# Design review: a minibinder against [ribosomal protein bS18]-alanine N-acetyltransferase

The surface covered on this bacterial enzyme, [ribosomal protein bS18]-alanine N-acetyltransferase, runs from a nonpolar patch of methionine and valine to a site where aromatic side chains, acidic groups and strand backbone meet. Beside them lies a stretch rich in arginine and tyrosine. The 80-residue binder meets this surface with its first and third helices, the loop after the first helix, and its C-terminal tail.

Target sequence: MKQAWDLARLRYEPMQRADLGEVLALEQSVYPYPWSMANFADSLDSGYQAWVLRDQGGALLGYFLVMPMVDEVHLLNVAVAADRQGQGLGHLLLNQSVACARGLGMASVLLEVRPSNTRALAIYERYGFKQIGRRKGYYPAANQLREDAIVMRFDV

Starting binder sequence: MDEKLYKLLEKGVIKFDFEYTEKYGGNFENQEYEEVLEKVFEFVKKENEEELKDLSEEELRELVSKVFKKLKDLFFVPSQ

Co-folded model of the target and the binder:
Amino acid sequence: MKQAWDLARLRYEPMQRADLGEVLALEQSVYPYPWSMANFADSLDSGYQAWVLRDQGGALLGYFLVMPMVDEVHLLNVAVAADRQGQGLGHLLLNQSVACARGLGMASVLLEVRPSNTRALAIYERYGFKQIGRRKGYYPAANQLREDAIVMRFDV
Amino acid sequence: MDEKLYKLLEKGVIKFDFEYTEKYGGNFENQEYEEVLEKVFEFVKKENEEELKDLSEEELRELVSKVFKKLKDLFFVPSQ
């Protein structure tokens, strides 16, 4: 009952350049300071692990990108379509991010999140991420201000 | 051997990012690639003088540049 989605109806696929139009549209719909098309394209060129999540009809439900580092993967971007939030998809994308880390033999998953993004914070805390630090003024904010990032880690 | 050196340089590049943003705030999204690379190079060199003493400066610059290019999204693109 907690999951709205039958897993057999979901498809994880490697993100490709052909996906970027839809990915960018989703990014722009859920983030006030979205990545650019160039940012996504550069990530694909860098060889990071990037995945899209689609339903059986091919609709984009969400995506994530992780960058492998020495002992950790860095979850660079994760998003769920605005009209699909609250249905457990964020948890599923985190599961896949952790699976990427595990498959690479990494010890943990690292991420940054805005303190003002209380929804994401709650999701990460419930999933088991722990706050390990803070990056002063990391994020752009309204009125030429900056917002700190909370740095969180999940041990794999 | 090359793997150990790569890991040392990668840790240094990542350390620079976190220490710089902790001390000065912000990130590097509005700075030029080569300007940031030079700062990273000087930091990594200073932080690891003993381990890197047998590399020429030119060799070290080439290696740091390769590692930095792989990790550039840490610097120029705030995570989401």

Every structure and binding effect described here is computed rather than measured. Each candidate adds one mutation to the baseline, the best design so far, and is compared with it.

## 1. Lys72Arg

The predicted outcome of Lys72Arg for engagement of the target is essentially no change. In the binder's third helix, lysine hydrogen-bonds to target Ser46, whereas arginine forms a salt bridge with target Asp42. One polar contact appears to be worth about as much as the other, and the baseline keeps lysine.

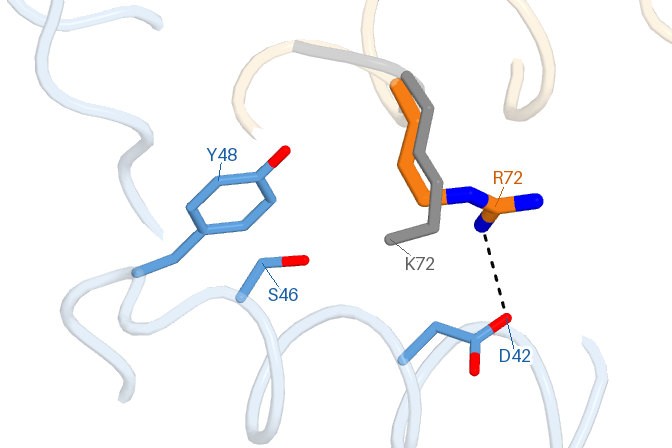
Lys72Arg, with the old side chain in gray, the new one in orange, and target Asp42, Ser46 and Tyr48 in blue. These views use one predicted model apiece and draw its polar contacts as dashes; the description keeps to bonds found in a majority of the models.

## 2. Gln80Tyr

Introduced into the binder, Gln80Tyr gives a predicted affinity that is compromised. The glutamine ending the tail hydrogen-bonds to target Glu27 and the backbone of target Tyr33, and lies against target Tyr31, Trp35 and Asn77. Its main chain also pairs with that of target Leu76 and Val78.

The tyrosine variant cannot be placed reliably, so its contacts are unknown. A rigid ring may be unable to reproduce the amide's hydrogen bonds. Glutamine stays.

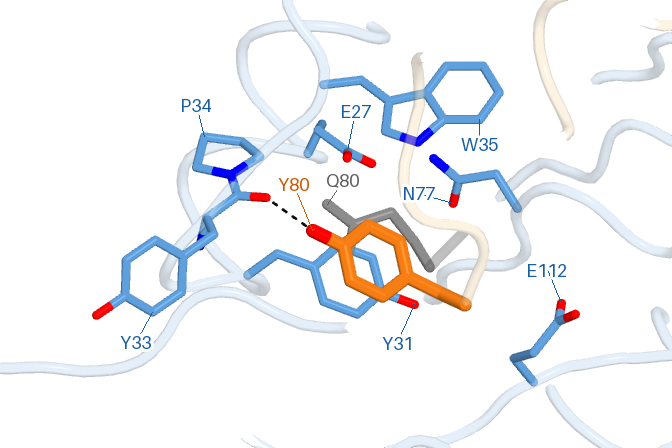
Gln80Tyr among target residues including Glu27, Tyr31, Tyr33, Trp35 and Asn77.

## 3. Lys11Tyr

It would seem that Lys11Tyr leaves modelled affinity for the target about where it was. Both side chains rest against target Val70 from the binder's first helix. The ring finds no further partner and probably offers little beyond what lysine's hydrocarbon stem supplies. The mutation is not carried forward.

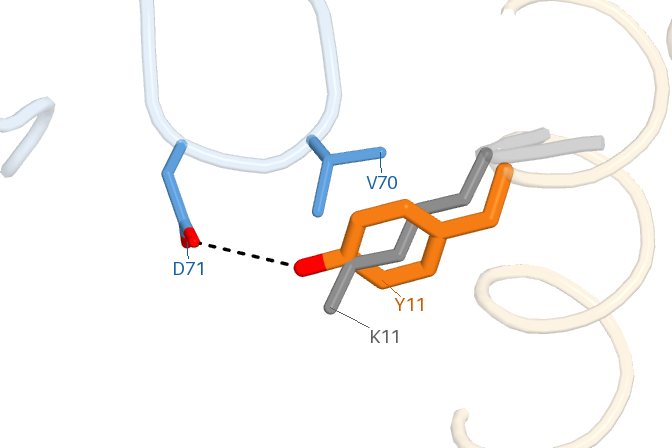
Lys11Tyr beside target Val70 and Asp71.

## 4. Gln80Phe

The complex between the target and the Gln80Phe variant is predicted to be far weaker than the baseline complex. As with tyrosine, no dependable binding arrangement emerges. Phenylalanine's side chain cannot hydrogen-bond to target Glu27 or the target Tyr33 backbone, which plausibly contributes to the loss. The baseline is unchanged.

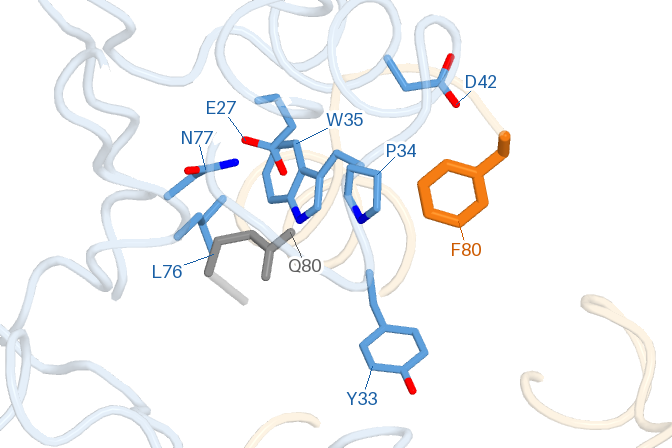
Gln80Phe laid onto the earlier design's pose, near target Glu27, Tyr33, Trp35, Leu76 and Asn77.

## 5. Pro78Ala

For Pro78Ala, the computed outcome is a large loss of engagement. This tail proline sits against target Tyr138 and Tyr139 while its backbone hydrogen-bonds to target Trp35. With alanine, the binder's placement becomes uncertain. Proline restricts backbone rotation, so it may hold the tail in a shape suited to the site, and it is retained.

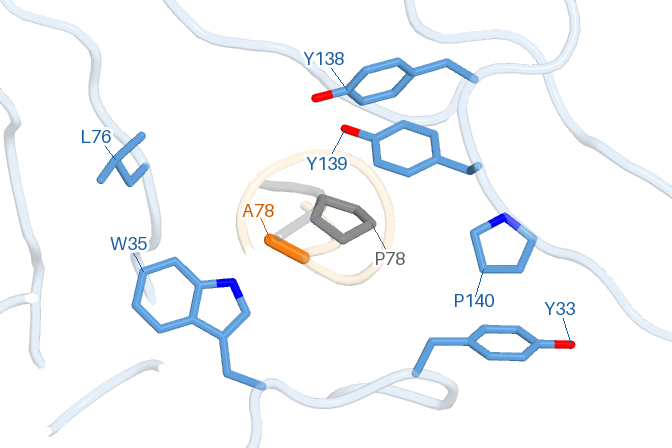
Pro78Ala with target residues including Trp35, Tyr138 and Tyr139.

## 6. Asp73Phe

Placed in the third helix, Asp73Phe gives an improved predicted affinity. Aspartate hydrogen-bonds to target Ser43 and touches target Tyr48. Phenylalanine gives up the hydrogen bond but nestles among target Trp35, Asn39, Asp42, Ser43, Tyr48 and Leu76. It likely fills a partly nonpolar hollow, and removing a negative charge near target Asp42 may also help.

Other binder contacts shift. Lys72 loses its bond to target Ser46, Pro78 trades target Tyr138 and Tyr139 for packing against target Trp35, Thr21 settles against target Arg135, and Gln80 gains a hydrogen bond to target Asn77. This candidate becomes the baseline.

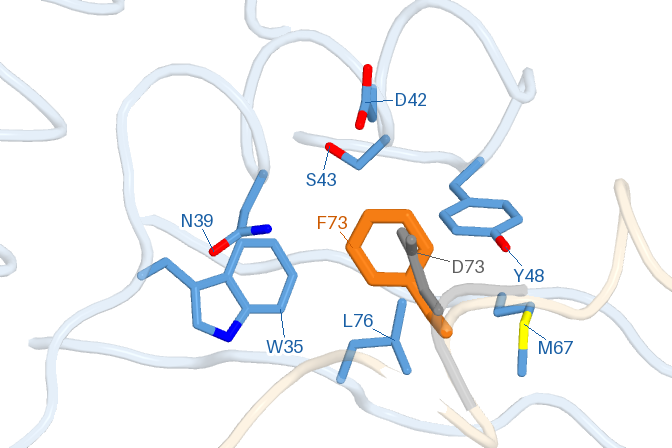
Asp73Phe surrounded by target Trp35, Asn39, Asp42, Ser43, Tyr48 and Leu76.

## 7. Ile14Gln

Ile14Gln appears to leave expected affinity much as it was. Glutamine preserves the first helix's contact with target Met69 and adds a hydrogen bond to target Glu72. That bond may only repay the cost of taking water away from the polar groups. Isoleucine remains.

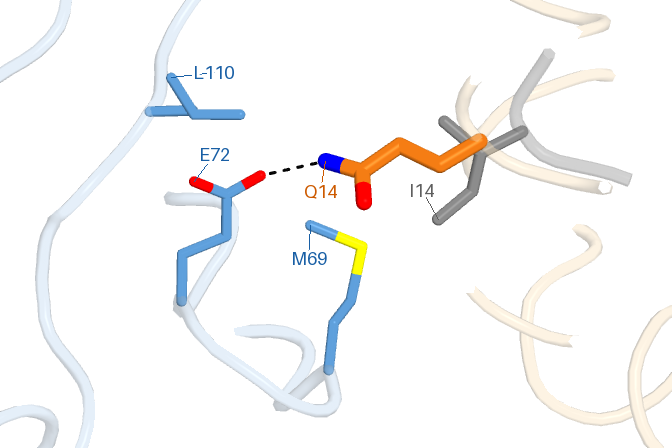
Ile14Gln near target Met69, Glu72 and Leu110.

## 8. Asn27Asp

The Asn27Asp variant is predicted to bind less tightly than the baseline. In the loop after the first helix, asparagine lies against target Tyr138 and hydrogen-bonds to its backbone. Aspartate exchanges these contacts for a salt bridge with target Arg146. Its side chain lacks the amide's hydrogen-bond donor, and the charge pair seems a poor substitute. Asparagine is kept.

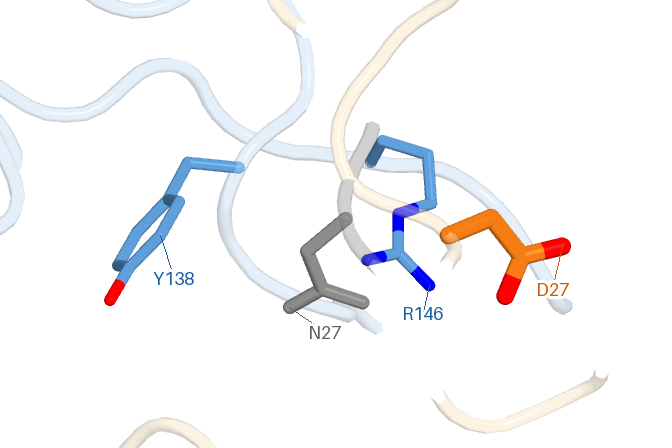
Asn27Asp with target Tyr138 and Arg146.

## 9. Glu10Met

The modelled outcome of Glu10Met for engagement of the target is an improvement. From the first helix, both residues contact target Met69 and Val70, though only glutamate hydrogen-bonds to the valine's backbone. An uncharged, flexible side chain presumably suits this nonpolar patch well enough to outweigh that bond. The gain comes despite binder Thr21 and Pro78 losing their packing against target Arg135 and Trp35, respectively. Met10 joins Phe73 in the baseline.

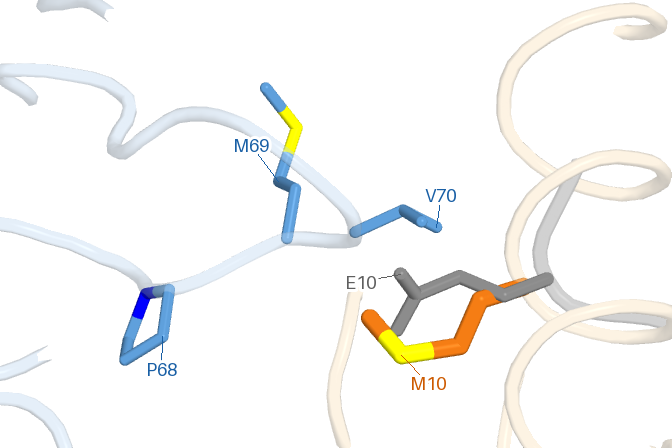
Glu10Met alongside target Pro68, Met69 and Val70.

## 10. Met10Ile

Introducing Met10Ile lowers predicted affinity. Isoleucine still meets target Val70 but no longer reaches target Met69. Being nonpolar is apparently not sufficient here, and methionine's longer, unbranched chain may fit the patch better. Methionine stays.

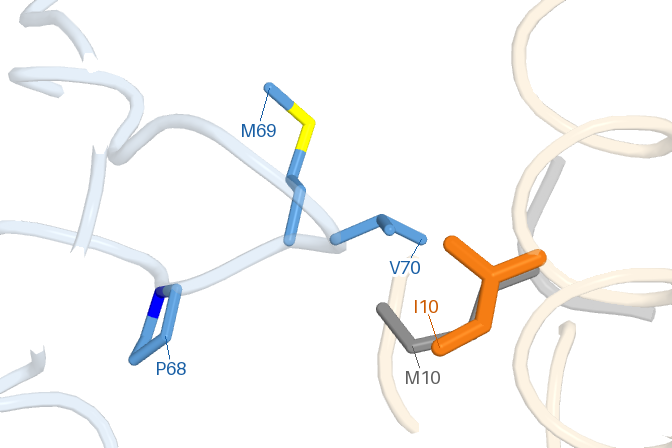
Met10Ile alongside target Pro68, Met69 and Val70.

## 11. Phe73Trp

It would seem that Phe73Trp leaves computed affinity far lower. Tryptophan retains contact with target Asp42 and Leu76 but loses target Trp35, Asn39, Ser43 and Tyr48. Taken with the aspartate result, this suggests a hollow that welcomes a phenyl ring but cannot seat the larger indole. The baseline keeps phenylalanine.

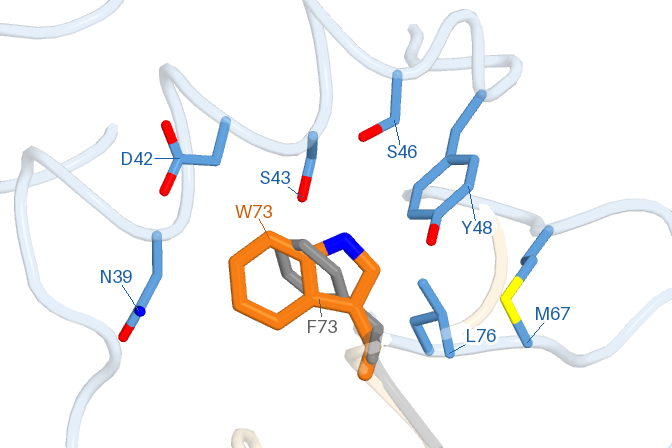
Phe73Trp among target residues including Asn39, Asp42, Ser43, Tyr48 and Leu76.

## 12. Gly26Thr

The complex with the Gly26Thr variant is expected to be less tight than the baseline complex. The loop glycine makes a main-chain hydrogen bond with the backbone of target Lys136, a residue that threonine only grazes. A new hydrogen bond from binder Asn27 to target Arg146 does not compensate. Glycine may permit a close approach or backbone shape that a branched residue resists, and it is retained.

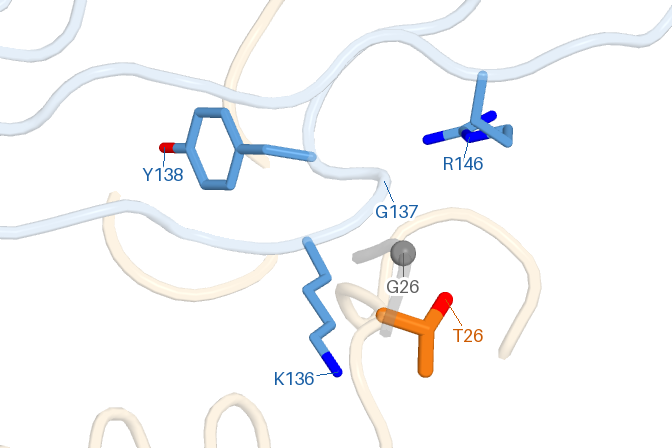
Gly26Thr near target Lys136, Gly137, Tyr138 and Arg146.

## 13. Leu74Asn

The predicted result of Leu74Asn is no appreciable change in engagement. Asparagine maintains this third-helix position's contact with target Met67 and adds a hydrogen bond to target His74. In the binder's tail, Pro78 and Ser79 gain contact with target Tyr138, and Ser79 also meets target Leu76. Meanwhile, binder Lys72 loses a salt bridge that it makes with target Asp42 in the current baseline, and binder Gln80 loses its bond to target Asn77. These shifts may cancel out, and leucine stays.

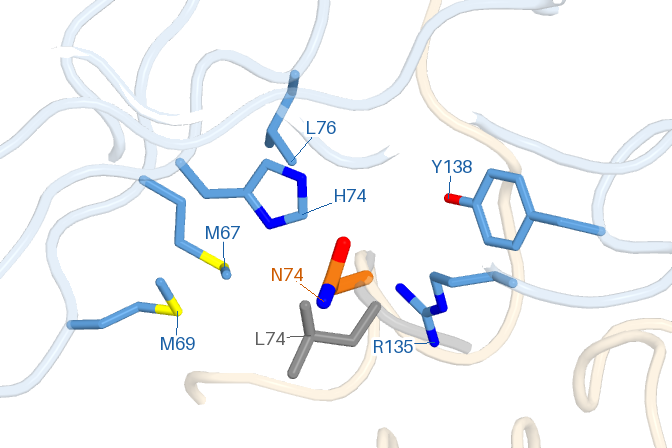
Leu74Asn with target residues including Met67, His74, Leu76 and Tyr138.

## 14. Asn27Ile

Introduced into the binder's loop, Asn27Ile compromises modelled affinity. Isoleucine loses asparagine's hold on target Tyr138 and finds no lasting partner. The binder's tail also shifts: Val77 moves from target Trp35 to target Tyr138, Pro78 leans on target Trp35, and Ser79 meets target Pro140. Since aspartate also fares worse, the amide's bond to the target backbone probably matters. The mutation is dropped.

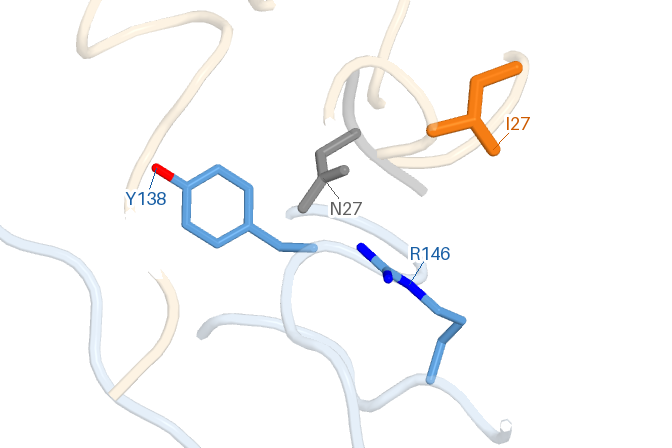
Asn27Ile with target Tyr138 and Arg146.

## 15. Lys69Met

Lys69Met seems to leave predicted affinity about where it was. Either side chain only brushes target Tyr48, so this third-helix position is probably too peripheral for the change to count. Lysine remains.

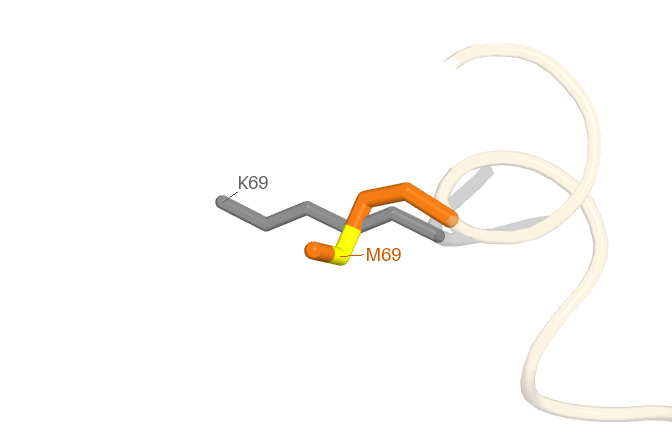
Lys69Met, with no target residue close enough to be drawn.

## 16. Asp17Phe

The Asp17Phe variant is computed to bind far more tightly than the baseline. Aspartate in the first helix forms a salt bridge with target Arg135, and phenylalanine lies against that same arginine. An aromatic ring can cover arginine's hydrocarbon stem or attract its flat, charged head, which may be worth more than a charge pair competing with water.

In the binder's tail, Pro78 regains target Tyr138, while Ser79 contacts target Leu76 and makes a backbone hydrogen bond to target Tyr138. Binder Leu74 loses target Met67, and binder Gln80 its bond to target Asn77. Similar tail shifts accompany Leu74Asn without benefit, which points to the ring as the likelier cause. Phe17 enters the baseline.

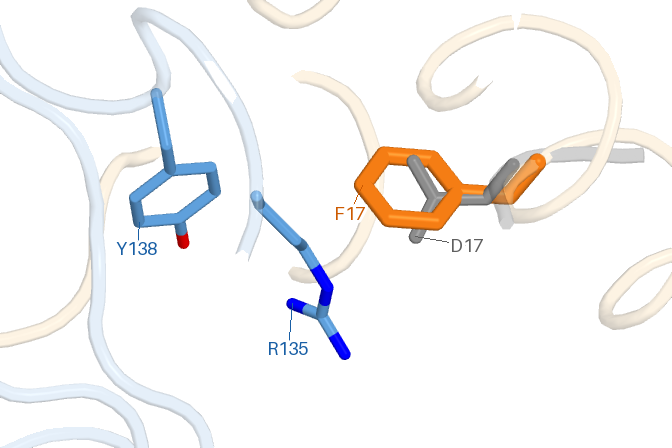
Asp17Phe beside target Arg135 and Tyr138.

## 17. Lys11Ile

The expected outcome of Lys11Ile for engagement of the target is little or no change. Isoleucine touches target Val70 just as lysine and tyrosine do, suggesting that this contact is largely indifferent to side-chain type. The baseline keeps lysine.

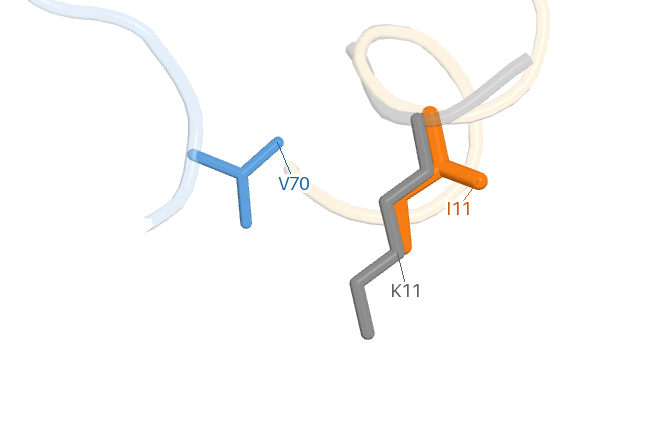
Lys11Ile next to target Val70.

## 18. Gln80Phe

Introduced into the current baseline, Gln80Phe severely compromises predicted affinity. This time the ring is modelled against target Tyr31, Leu76, Asn77, Val78 and Tyr124. Glutamine's hydrogen bonds to target Glu27, Tyr33 and Leu76 are gone, and neighbouring binder Ser79 loses its bonds to target Tyr138 and Tyr139. Nonpolar contact apparently cannot replace this polar network, and glutamine stays.

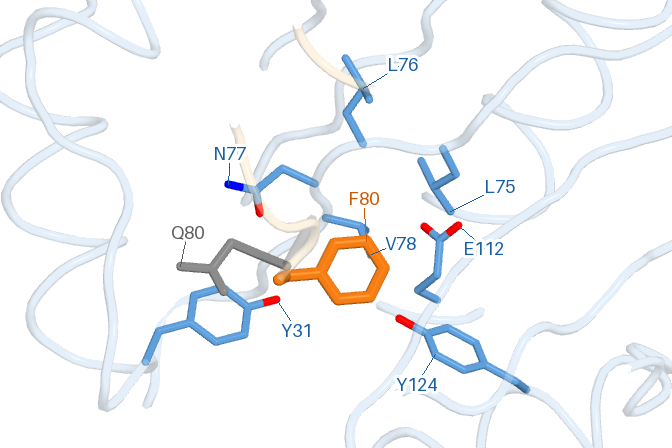
Gln80Phe among target residues including Tyr31, Leu76, Asn77, Val78 and Tyr124.

## The resulting design

The best design carries Glu10Met, Asp17Phe and Asp73Phe. It is predicted to bind far better than the starting binder, and its interface is modelled with confidence.

Final binder sequence: MDEKLYKLLMKGVIKFFFEYTEKYGGNFENQEYEEVLEKVFEFVKKENEEELKDLSEEELRELVSKVFKKLKFLFFVPSQ

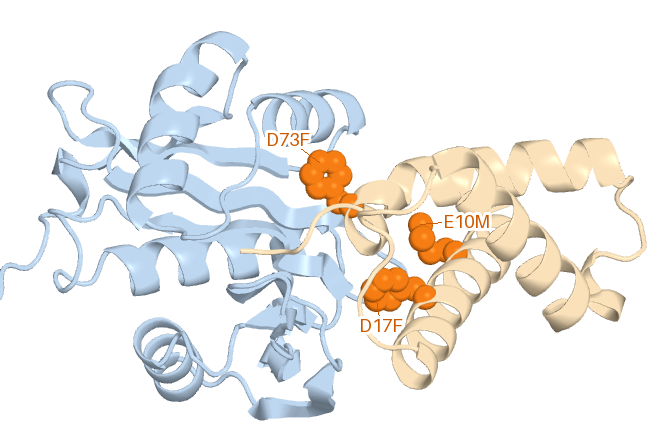
The whole final complex, with the target in pale blue, the binder in pale orange, and the side chains that differ from the start as orange spheres.

## What this target wants from a binder

On the binder's helices, the predictions favor nonpolar side chains of a particular shape. Phenylalanine suits position 17, against target Arg135, and position 73, among target Trp35, Tyr48 and Leu76. Methionine suits position 10, beside target Val70, although its contact with target Met69 is absent from the final model. Each replaces an acidic residue that already makes a polar contact, so a modelled hydrogen bond or salt bridge does not by itself show that a position is well served.

In the binder's loop and tail, the predictions favor keeping Gly26 and Asn27 for their bonds to the target backbone, Pro78 beside the target's aromatic rings, and Gln80 for its polar network around target Glu27.

They disfavor phenylalanine or tyrosine at binder position 80, alanine at 78, tryptophan at 73, isoleucine at 10, threonine at 26, and aspartate or isoleucine at 27. Binder positions 11, 14, 69, 72 and 74 tolerate the mutations tried, with no clear gain in predicted affinity even where a new polar contact forms.